The target is an anti-sigma factor antagonist from a Poribacteria bacterium: MQVNVRHKGNITILDIEGKVIGADALALKSIIDQQIEAANNEAEQEEKLNLILNMERVQMMDSSGLGVLVASYTTIRRNDGRVVLLNLGGNIRSLIVMAKLMTIFDCYNTEAEAIGHFL

The starting binder is an antibody Fv: VH: QVQLVQSGAEVKKPGASVKVSCKASGYNFGFVTYHWVRQAPGQGLEWMGRIIANSDSIKYAPRLQDRVTMTRDTSTSTVYMELSSLRSEDTAVYYCARLDVLSGYTLIREFYWGQGTTVTVSS VL: DVVMTQSPLSLPVTLGQPASISCKSSQSLLDKKGYTLLNWFQQRPGQSPRRLIYKASNRQSGVPDRFSGSGSGTDFTLKISRVEAEDVGVYYCMQTLEGISTFGQGTRLEIK

Predicted structure:
């Protein structure tokens, strides 16, 4: 799994590539947790995290990966932040639907629409 | 490695304004906080305020809030501090400093300082 | 406003001996996440400051392990286990609670 980070103003975009399974799911959780910590106290002021998870190049996700998405959503919302999903592939979308998570996540098909969520 | 390069020394008369620039070398993304700190001759450090580069979050020291303005230009990685209605007690070395919280997606917590800008206020 | 009070203001030390600097705040520096927002800075003669310690006890990258910070609530200490010639300078504590910072008066460390 590889993750590239981008910023558009106060919006953080994680471009996730590969398989989000097992140890890689834990690595993704660690990366997201570091974004949360940076927004909360490391800037010495409370900032709200605006996060886009770009899923375009996610090939596979297991129950650990889904758990990371839910845990991250919960933690981000508890700290008054927002997270949205971008470019879900058919496989990953089906997993999210079957896990009954489509009502939790806002999903977009273009980066411009995802960014618009935070305007 | 981040370097903060400040504008050159200034000599001003009482009642004037001064604007000091601080340009950062190297990219960093995420939450980057700029501080302005001054030091009068033979005196300690005085915090003036801070600006978070990727938001509109600015805070000023209460004693200076009516005279200080901090701005940023993200396209040039430059921040500015302007102090108006200058008095002789504003004679000091003015430092910018930057707290970098992230490098990429990794928490780093690095605190960098500029070289200082001497501002002299005299009649 | 949070007032930061350092002692001593002048600290002559023999090379190789320990040094200890006290910083007291007018109110608790504990934030709502449980972190203590206290920094220590060093300013060598003619130089810009550098951070030594953040969050009361965390040593900044590149700072020798002879420097340590401790304390909680309102009482904080910077210790140097064995003073070296390069340690000459002025040491400042700084609080960052609620995004407004204040420095202590500074402690000048000199070699006897």
């Amino acid at each position: 799994m590889q993750v590239n980070v981008r910023h558009k103003g106060n919006i953080t975009i994680l471009d996730i590539e590969g398989k989000v399974i097992g140890a890689d799911a834990l690595a993704l959780k660690s990366i997201i947790d570091q974004q949360i910590e940076a927004a909360n106290n490391e800037a010495e002021q409370e900032e709200k995290l605006n996060l886009i998870l770009n899923m375009e190049r996610v090939q596979m996700m297991d129950s650990s990966g889904l758990g990371v998405l839910v845990a991250s959503y919960t933690t981000i919302r508890r700290n008054d932040g927002r997270v949205v999903l971008l470019n879900l592939g058919g496989n990953i979308r089906s997993l999210i639907v079957m896990a009954k998570l489509m009502t939790i996540f806002d999903c977009y098909n273009t980066e411009a629409e995802a960014i618009g969520h935070f305007l | 490695q981040v370097q903060l390069v400040q504008s050159g020394a200034e000599v001003k008369k009482p009642g004037a304004s001064v604007k000091v620039s601080c340009k950062a070398s190297g990219y960093n993304f995420g939450f980057v906080t700029y501080h302005w700190v001054r030091q009068a001759p033979g005196q300690g450090l005085e915090w003036m305020g801070r600006i978070i580069a990727n938001s509109d979050s600015i805070k000023y020291a209460p004693r200076l809030q009516d005279r200080v303005t901090m701005t940023r230009d993200t396209s040039t990685s430059t921040v500015y501090m302007e102090l108006s209605s200058l008095r002789s007690e504003d004679t000091a070395v003015y430092y910018c400093a930057r707290l970098d919280v992230l490098s990429g997606y990794t928490l780093i917590r690095e605190f960098y300082w500029g070289q200082g800008t001497t501002v002299t206020v005299s009649s | 406003d949070v007032v930061m009070t350092q002692s001593p203001l002048s600290l002559p030390v023999t090379l190789g001996q320990p040094a200890s600097i006290s910083c007291k705040s007018s109110q608790s520096l504990l934030d709502k996440k449980g972190y203590t927002l206290l920094n220590w800075f060093q300013q060598r003669p003619g130089q810009s400051p550098r951070r030594l310690i953040y969050k009361a006890s965390n040593r900044q990258s590149g700072v020798p392990d002879r420097f340590s910070g401790s304390g909680s609530g309102t009482d904080f200490t910077l210790k140097i286990s064995r003073v070296e010639a390069e340690d000459v300078g002025v040491y400042y504590c700084m609080q960052t609670l609620e995004g407004i910072s204040t420095f202590g008066q500074g402690t000048r460390l000199e070699i006897k």

The site spans a strand carrying V3, V5 and H7, a helix running from I31 to N41, and an acidic loop that includes E42, E44 and E47. Binder residues are marked HC (heavy chain) or LC (light chain) and numbered sequentially along each chain; unmarked residues are the target's. Every structure and binding verdict here is computed, and none is measured. The parent is the best design so far.

Q: Can HC Y105L/L107N out-bind the parent?

A: No, it is predicted to fall far short. In the parent's CDR-H3, HC Y105 rests against hydrophobic V3, V5 and I31, while HC L107 lies along Q34, E37 and A38, its backbone hydrogen-bonded to Q34. The mutant has no reliable pose. Shrinking one side chain and making the other polar probably removes nonpolar contact, though their effects can't be separated.

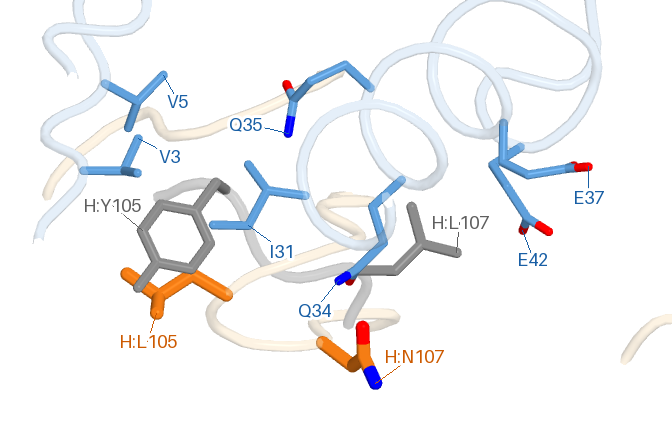
HC Y105L/L107N overlaid on the parent's pose near V3, V5, I31 and Q34, with old side chains gray, new ones orange and target residues blue. These views use one predicted model apiece and draw its polar contacts as dashes; the description keeps to bonds found in a majority of the models.

Q: Would HC R50H be a step backward?

A: No, the prediction is more like standing still. HC R50, in CDR-H2, leans on Q45 and hydrogen-bonds to it, whereas the shorter histidine only brushes A43, E44 and Q45. That bond seems dispensable. The parent stays.

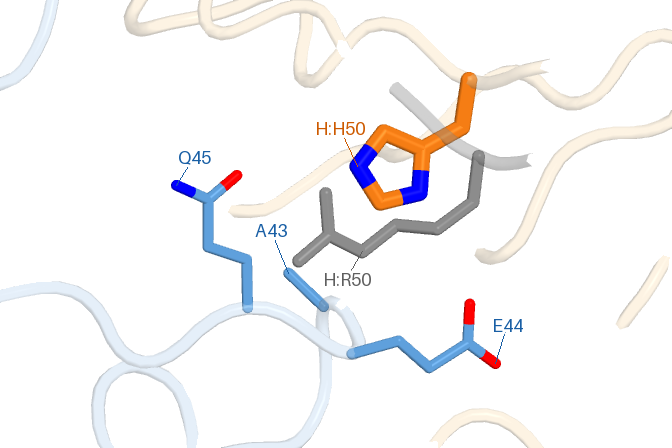
HC R50H beside target A43, E44 and Q45.

Q: Is HC L107I/LC Y35F something I'd regret ordering?

A: Not really; predicted binding is about the same, and the parent stays. HC I107 keeps the backbone bond to Q34 and the packing against Q34 and E37, though not A38. In CDR-L1, removing the hydroxyl of HC Y35's light-chain namesake, LC Y35, ends a faint contact with E37. Both conservative swaps appear tolerated.

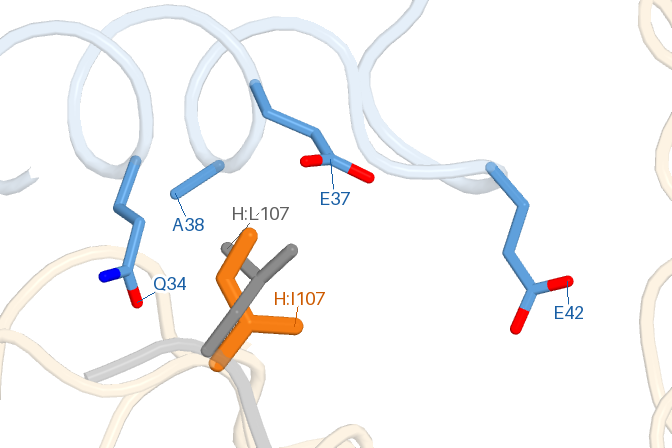
HC L107I with target Q34, E37, A38 and E42.

Q: Is HC T106K/R109Y a gain-of-affinity pair?

A: Yes, predicted affinity improves, and this mutant becomes the parent. HC 106 only grazes Q34 as either threonine or lysine. HC 109 trades arginine's marginal contact with E42 for a tyrosine hydrogen bond to E37 on the helix. Meanwhile, HC R50 loses its bond to Q45, and HC I52 its packing against E47. The tyrosine is the more obvious contributor, but the two mutations arrive together.

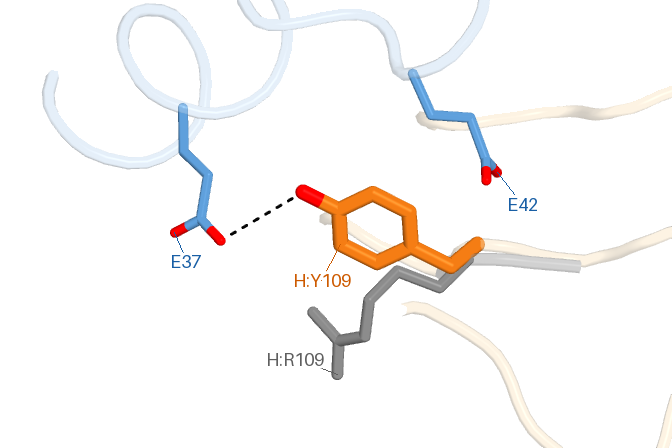
HC R109Y with target E37 and E42.

Q: What's the likely effect of HC G30S/N54P?

A: Likely a loss in binding. In CDR-H1, HC S30 packs against H7 and hydrogen-bonds to it, where glycine only skims it. In CDR-H2, HC P54 settles against N10, replacing light contacts with H7, G9 and N10. LC Y35 even gains a bond to E37, so the contacts don't explain the loss. Removing a glycine and adding a proline may restrict the loops unfavorably.

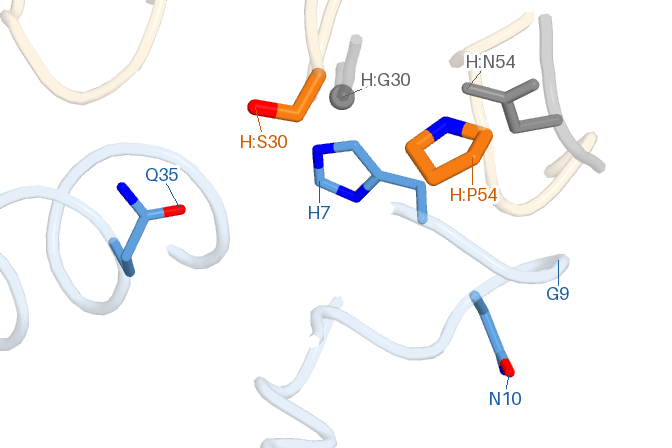
HC G30S/N54P near target H7, G9 and N10.

Q: Can HC S57N/L107F out-bind the parent?

A: No, it falls short in the prediction. HC N57 just reaches E47, where serine has no steady partner. HC F107 still lies against Q34 and E37 but loses A38 and the backbone bond to Q34, and HC Y109 loses its bond to E37. Since the isoleucine mutant also gives up A38 and ties, a bulky ring disturbing the hydrogen bonds is a likelier cause, though HC S57N may contribute.

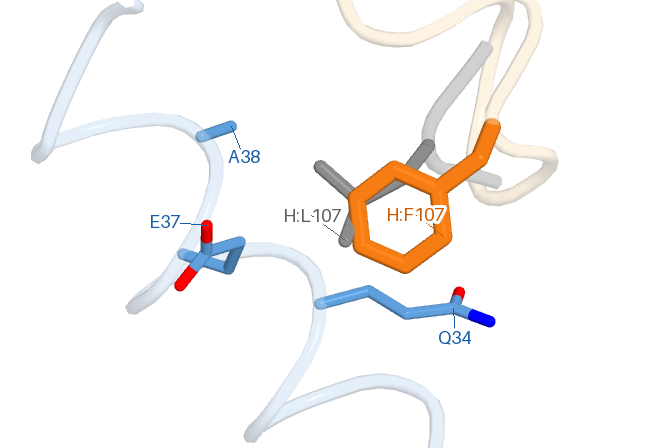
HC L107F beside target Q34, E37 and A38.

Q: Would HC R50A/LC G99Y be a step backward?

A: Yes, predicted binding worsens sharply, and no trustworthy pose emerges. In the parent, HC R50 brushes A43 and E44, and LC G99, in CDR-L3, brushes A43. Such slight contacts hardly account for the drop. Tyrosine may not fit where glycine sits, or alanine may leave a gap and remove useful charge beside the acidic loop.

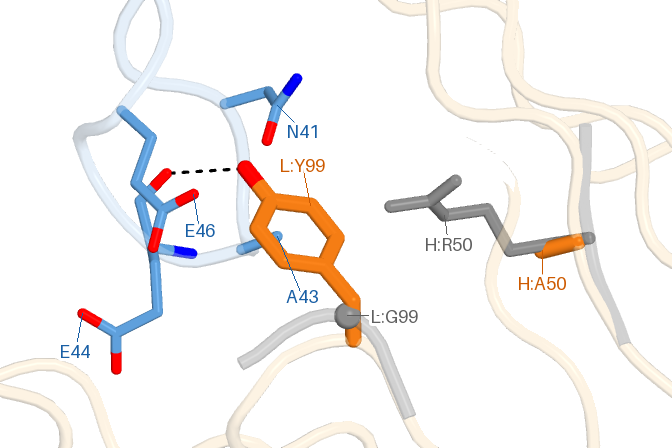
HC R50A/LC G99Y with target N41, A43, E44 and E46.

Q: Would I regret ordering LC K33Y?

A: Probably; modelled binding gets much worse. LC K33, in CDR-L1, rests against N40 near the end of the helix. The tyrosine mutant can't be placed with confidence, so its contacts are unknown. With only one mutation involved, this position clearly matters to the prediction, perhaps because a flexible, positive side chain suits this polar spot better than a rigid ring.

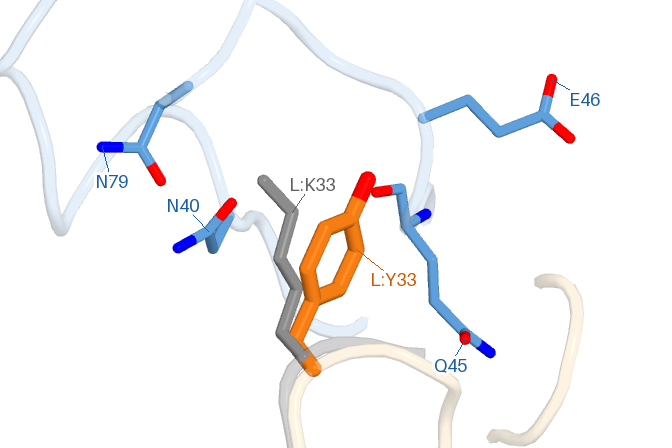
LC K33Y overlaid on the parent's pose near target N40, Q45, E46 and N79.

Q: Is LC N39T a gain-of-affinity mutation?

A: No, predicted affinity is essentially unchanged. LC N39, in CDR-L1, makes only glancing contact with E42, and threonine has no lasting contact at all. HC F31 picks up packing against E47 without evident benefit, and the parent stays.

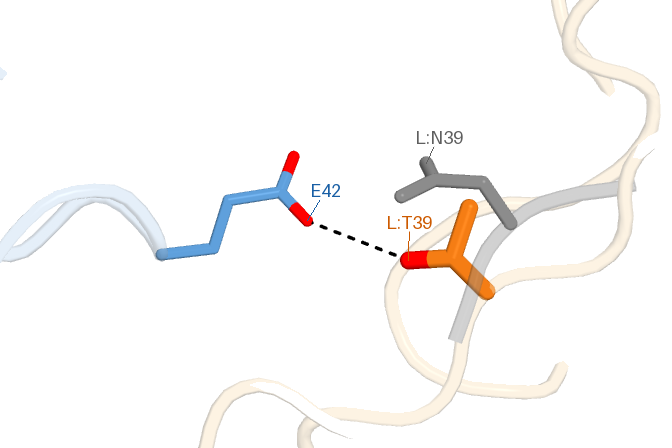
LC N39T with target E42.

Q: What's the likely effect of HC N54R?

A: Likely a gain in binding, and the mutation is carried forward. Asparagine hovers at the edge of H7, G9 and N10. Arginine packs against N10, hydrogen-bonds to its backbone and forms a salt bridge with E47. Its length and positive charge plausibly let it engage both the N10 loop and the acidic loop.

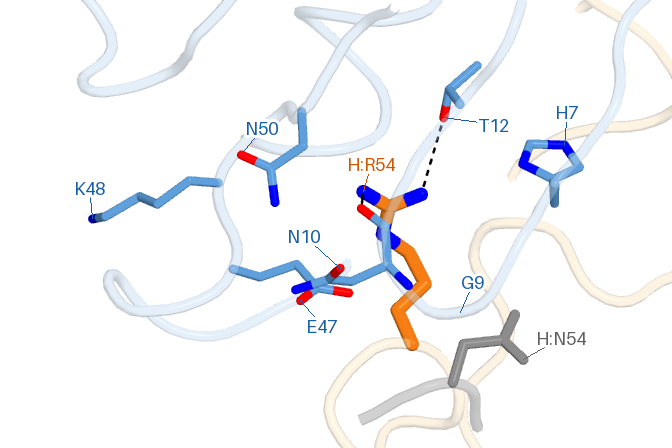
HC N54R near target H7, G9, N10 and E47, with the old binder overlaid on the new pose.

Q: Can LC G99P out-bind the parent?

A: No, it is predicted to fall short. Glycine and proline both just graze E44, so the local contacts say little. Elsewhere, HC Y105 loses a backbone hydrogen bond to Q35. Together with the mutant containing LC G99Y, this suggests that CDR-L3 needs glycine's small size or backbone freedom here.

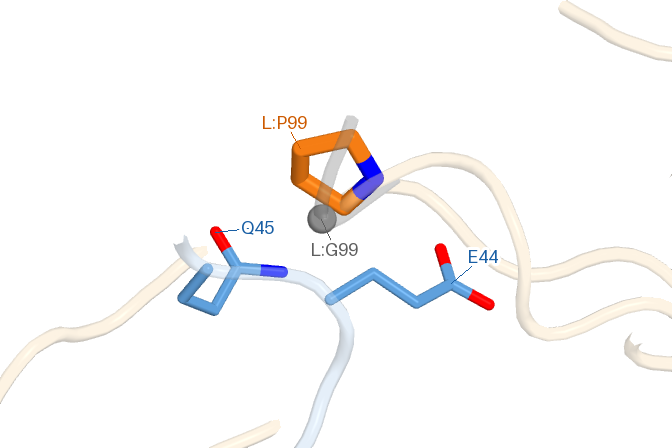
LC G99P beside target E44 and Q45.

Q: Would HC F31Y/LC K33F be a step backward?

A: Yes, computed binding worsens. HC F31, in CDR-H1, covers A38, A39 and E42; tyrosine keeps only the alanines. LC F33 lies against N40 and N79 but cannot make the hydrogen bonds that lysine offers them in this parent. New packing between HC F29 and H7 doesn't compensate. Losing the lysine is a plausible cause given LC K33Y, though the added hydroxyl at HC 31 may also cost something.

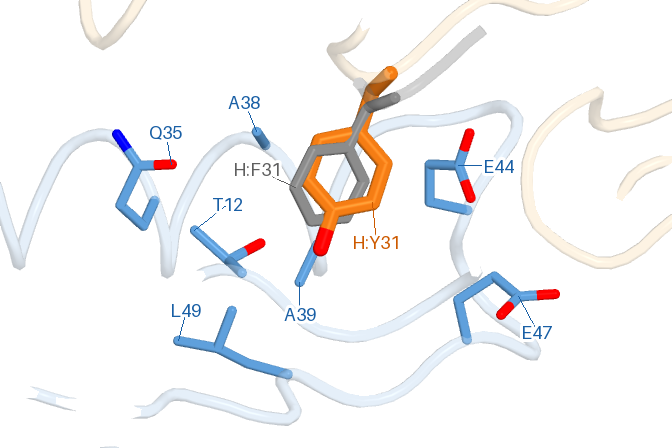
HC F31Y with target A38, A39, E47 and L49.

Q: Is HC Y109M an order I'd regret?

A: Probably; binding is expected to get worse. In this parent, HC Y109 packs against N41, and methionine does too. The differences lie elsewhere: HC Y105 loses its backbone bond to Q35 and HC L107 its packing against Q34, while HC I52 gains contact with E44 and LC D31 with Q45. The aromatic ring may help brace CDR-H3 along the helix.

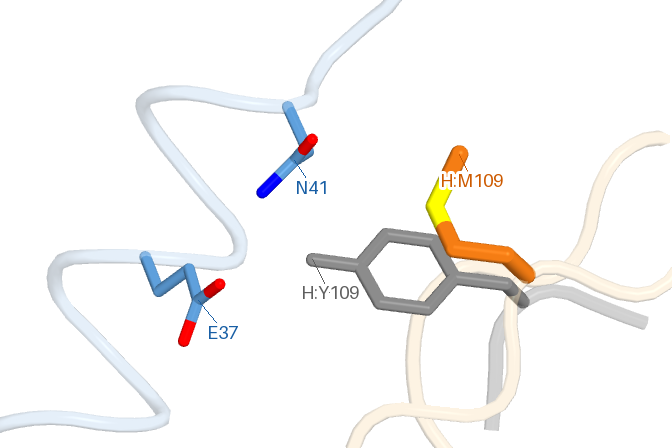
HC Y109M beside target E37 and N41.

Q: Is HC V101Y a gain-of-affinity mutation?

A: Yes, predicted affinity improves, making this the new parent. Valine, in CDR-H3, sits against A38. Tyrosine instead reaches the junction of helix and loop, packing against N41 and E42 and hydrogen-bonding to the N41 backbone. LC K33 also gains contact with Q45. Helix ends often expose backbone carbonyls, which may be why a hydroxyl-tipped ring suits this spot.

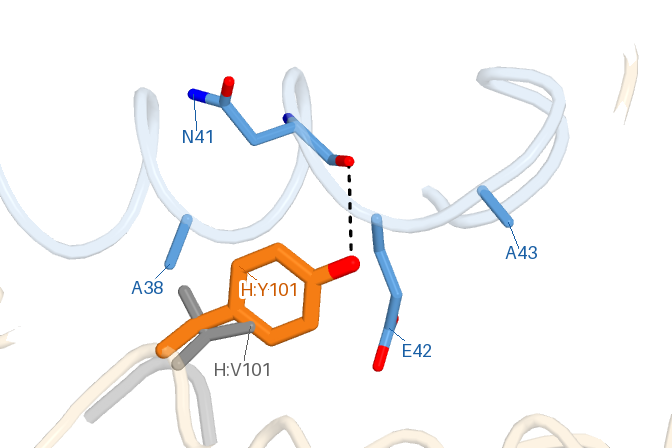
HC V101Y with target A38, N41, E42 and A43.

Q: What's the likely effect of HC F31I?

A: Likely a loss in binding. Phenylalanine spans A38, A39, E42 and L49, while isoleucine holds only A38 and E42. HC R54 also loses its salt bridge to E47, and LC Y35 its packing against N40. Being hydrophobic is apparently not enough here; the ring's reach seems to matter.

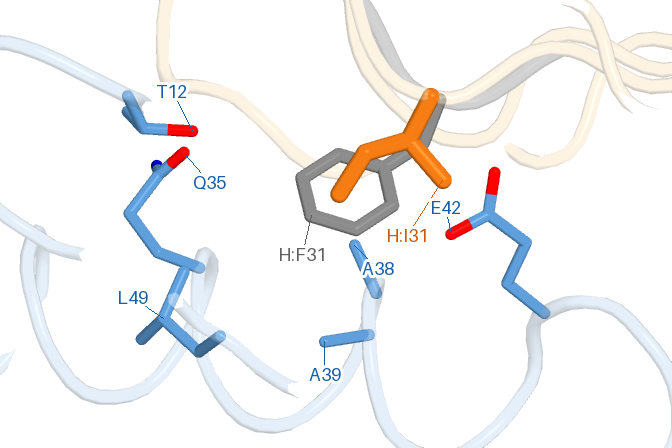
HC F31I with target A38, A39, E42 and L49.

The best design overall carries HC N54R/V101Y/T106K/R109Y and is predicted to bind far better than the start: VH: QVQLVQSGAEVKKPGASVKVSCKASGYNFGFVTYHWVRQAPGQGLEWMGRIIARSDSIKYAPRLQDRVTMTRDTSTSTVYMELSSLRSEDTAVYYCARLDYLSGYKLIYEFYWGQGTTVTVSS VL: DVVMTQSPLSLPVTLGQPASISCKSSQSLLDKKGYTLLNWFQQRPGQSPRRLIYKASNRQSGVPDRFSGSGSGTDFTLKISRVEAEDVGVYYCMQTLEGISTFGQGTRLEIK

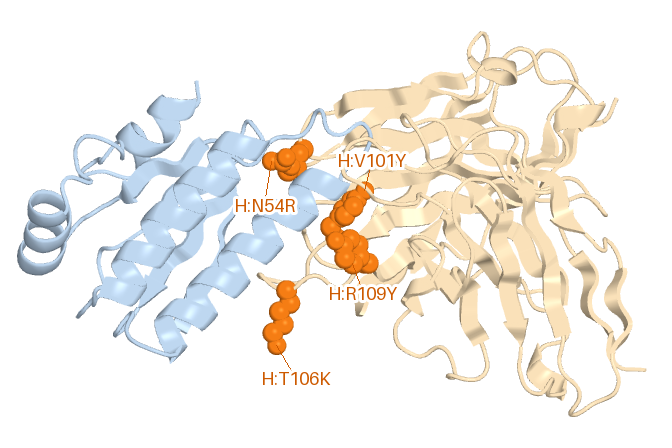
The whole final complex, with the target pale blue, the binder pale orange and side chains that differ from the start as orange spheres.

The final interface is modelled with confidence, and the predictions favor a hydrophobic core on the target's helix and strand. That means aromatic HC Y105 against V3, V5 and I31, phenylalanine at HC 31 over A38, A39 and L49, and leucine or isoleucine at HC 107, its backbone bonded to Q34. Toward the helix's end, they favor tyrosines at HC 101 and HC 109, which combine packing with hydrogen bonds around E37 and N41.

Around that core, they favor long, positive side chains: HC R54 reaching N10, E42 and E47, and LC K33 meeting N40 and N79. HC R50 and HC K59 pair with E44, although histidine at HC 50 ties in the starting background. HC K106 comes along without evidence of a benefit of its own.

The predictions argue against aromatics at LC 33, isoleucine at HC 31, methionine at HC 109 and replacing LC G99. On the weaker evidence of paired mutations, they also discourage shrinking HC Y105, putting a polar or bulky residue at HC 107, and stiffening the loops at HC 30 and HC 54.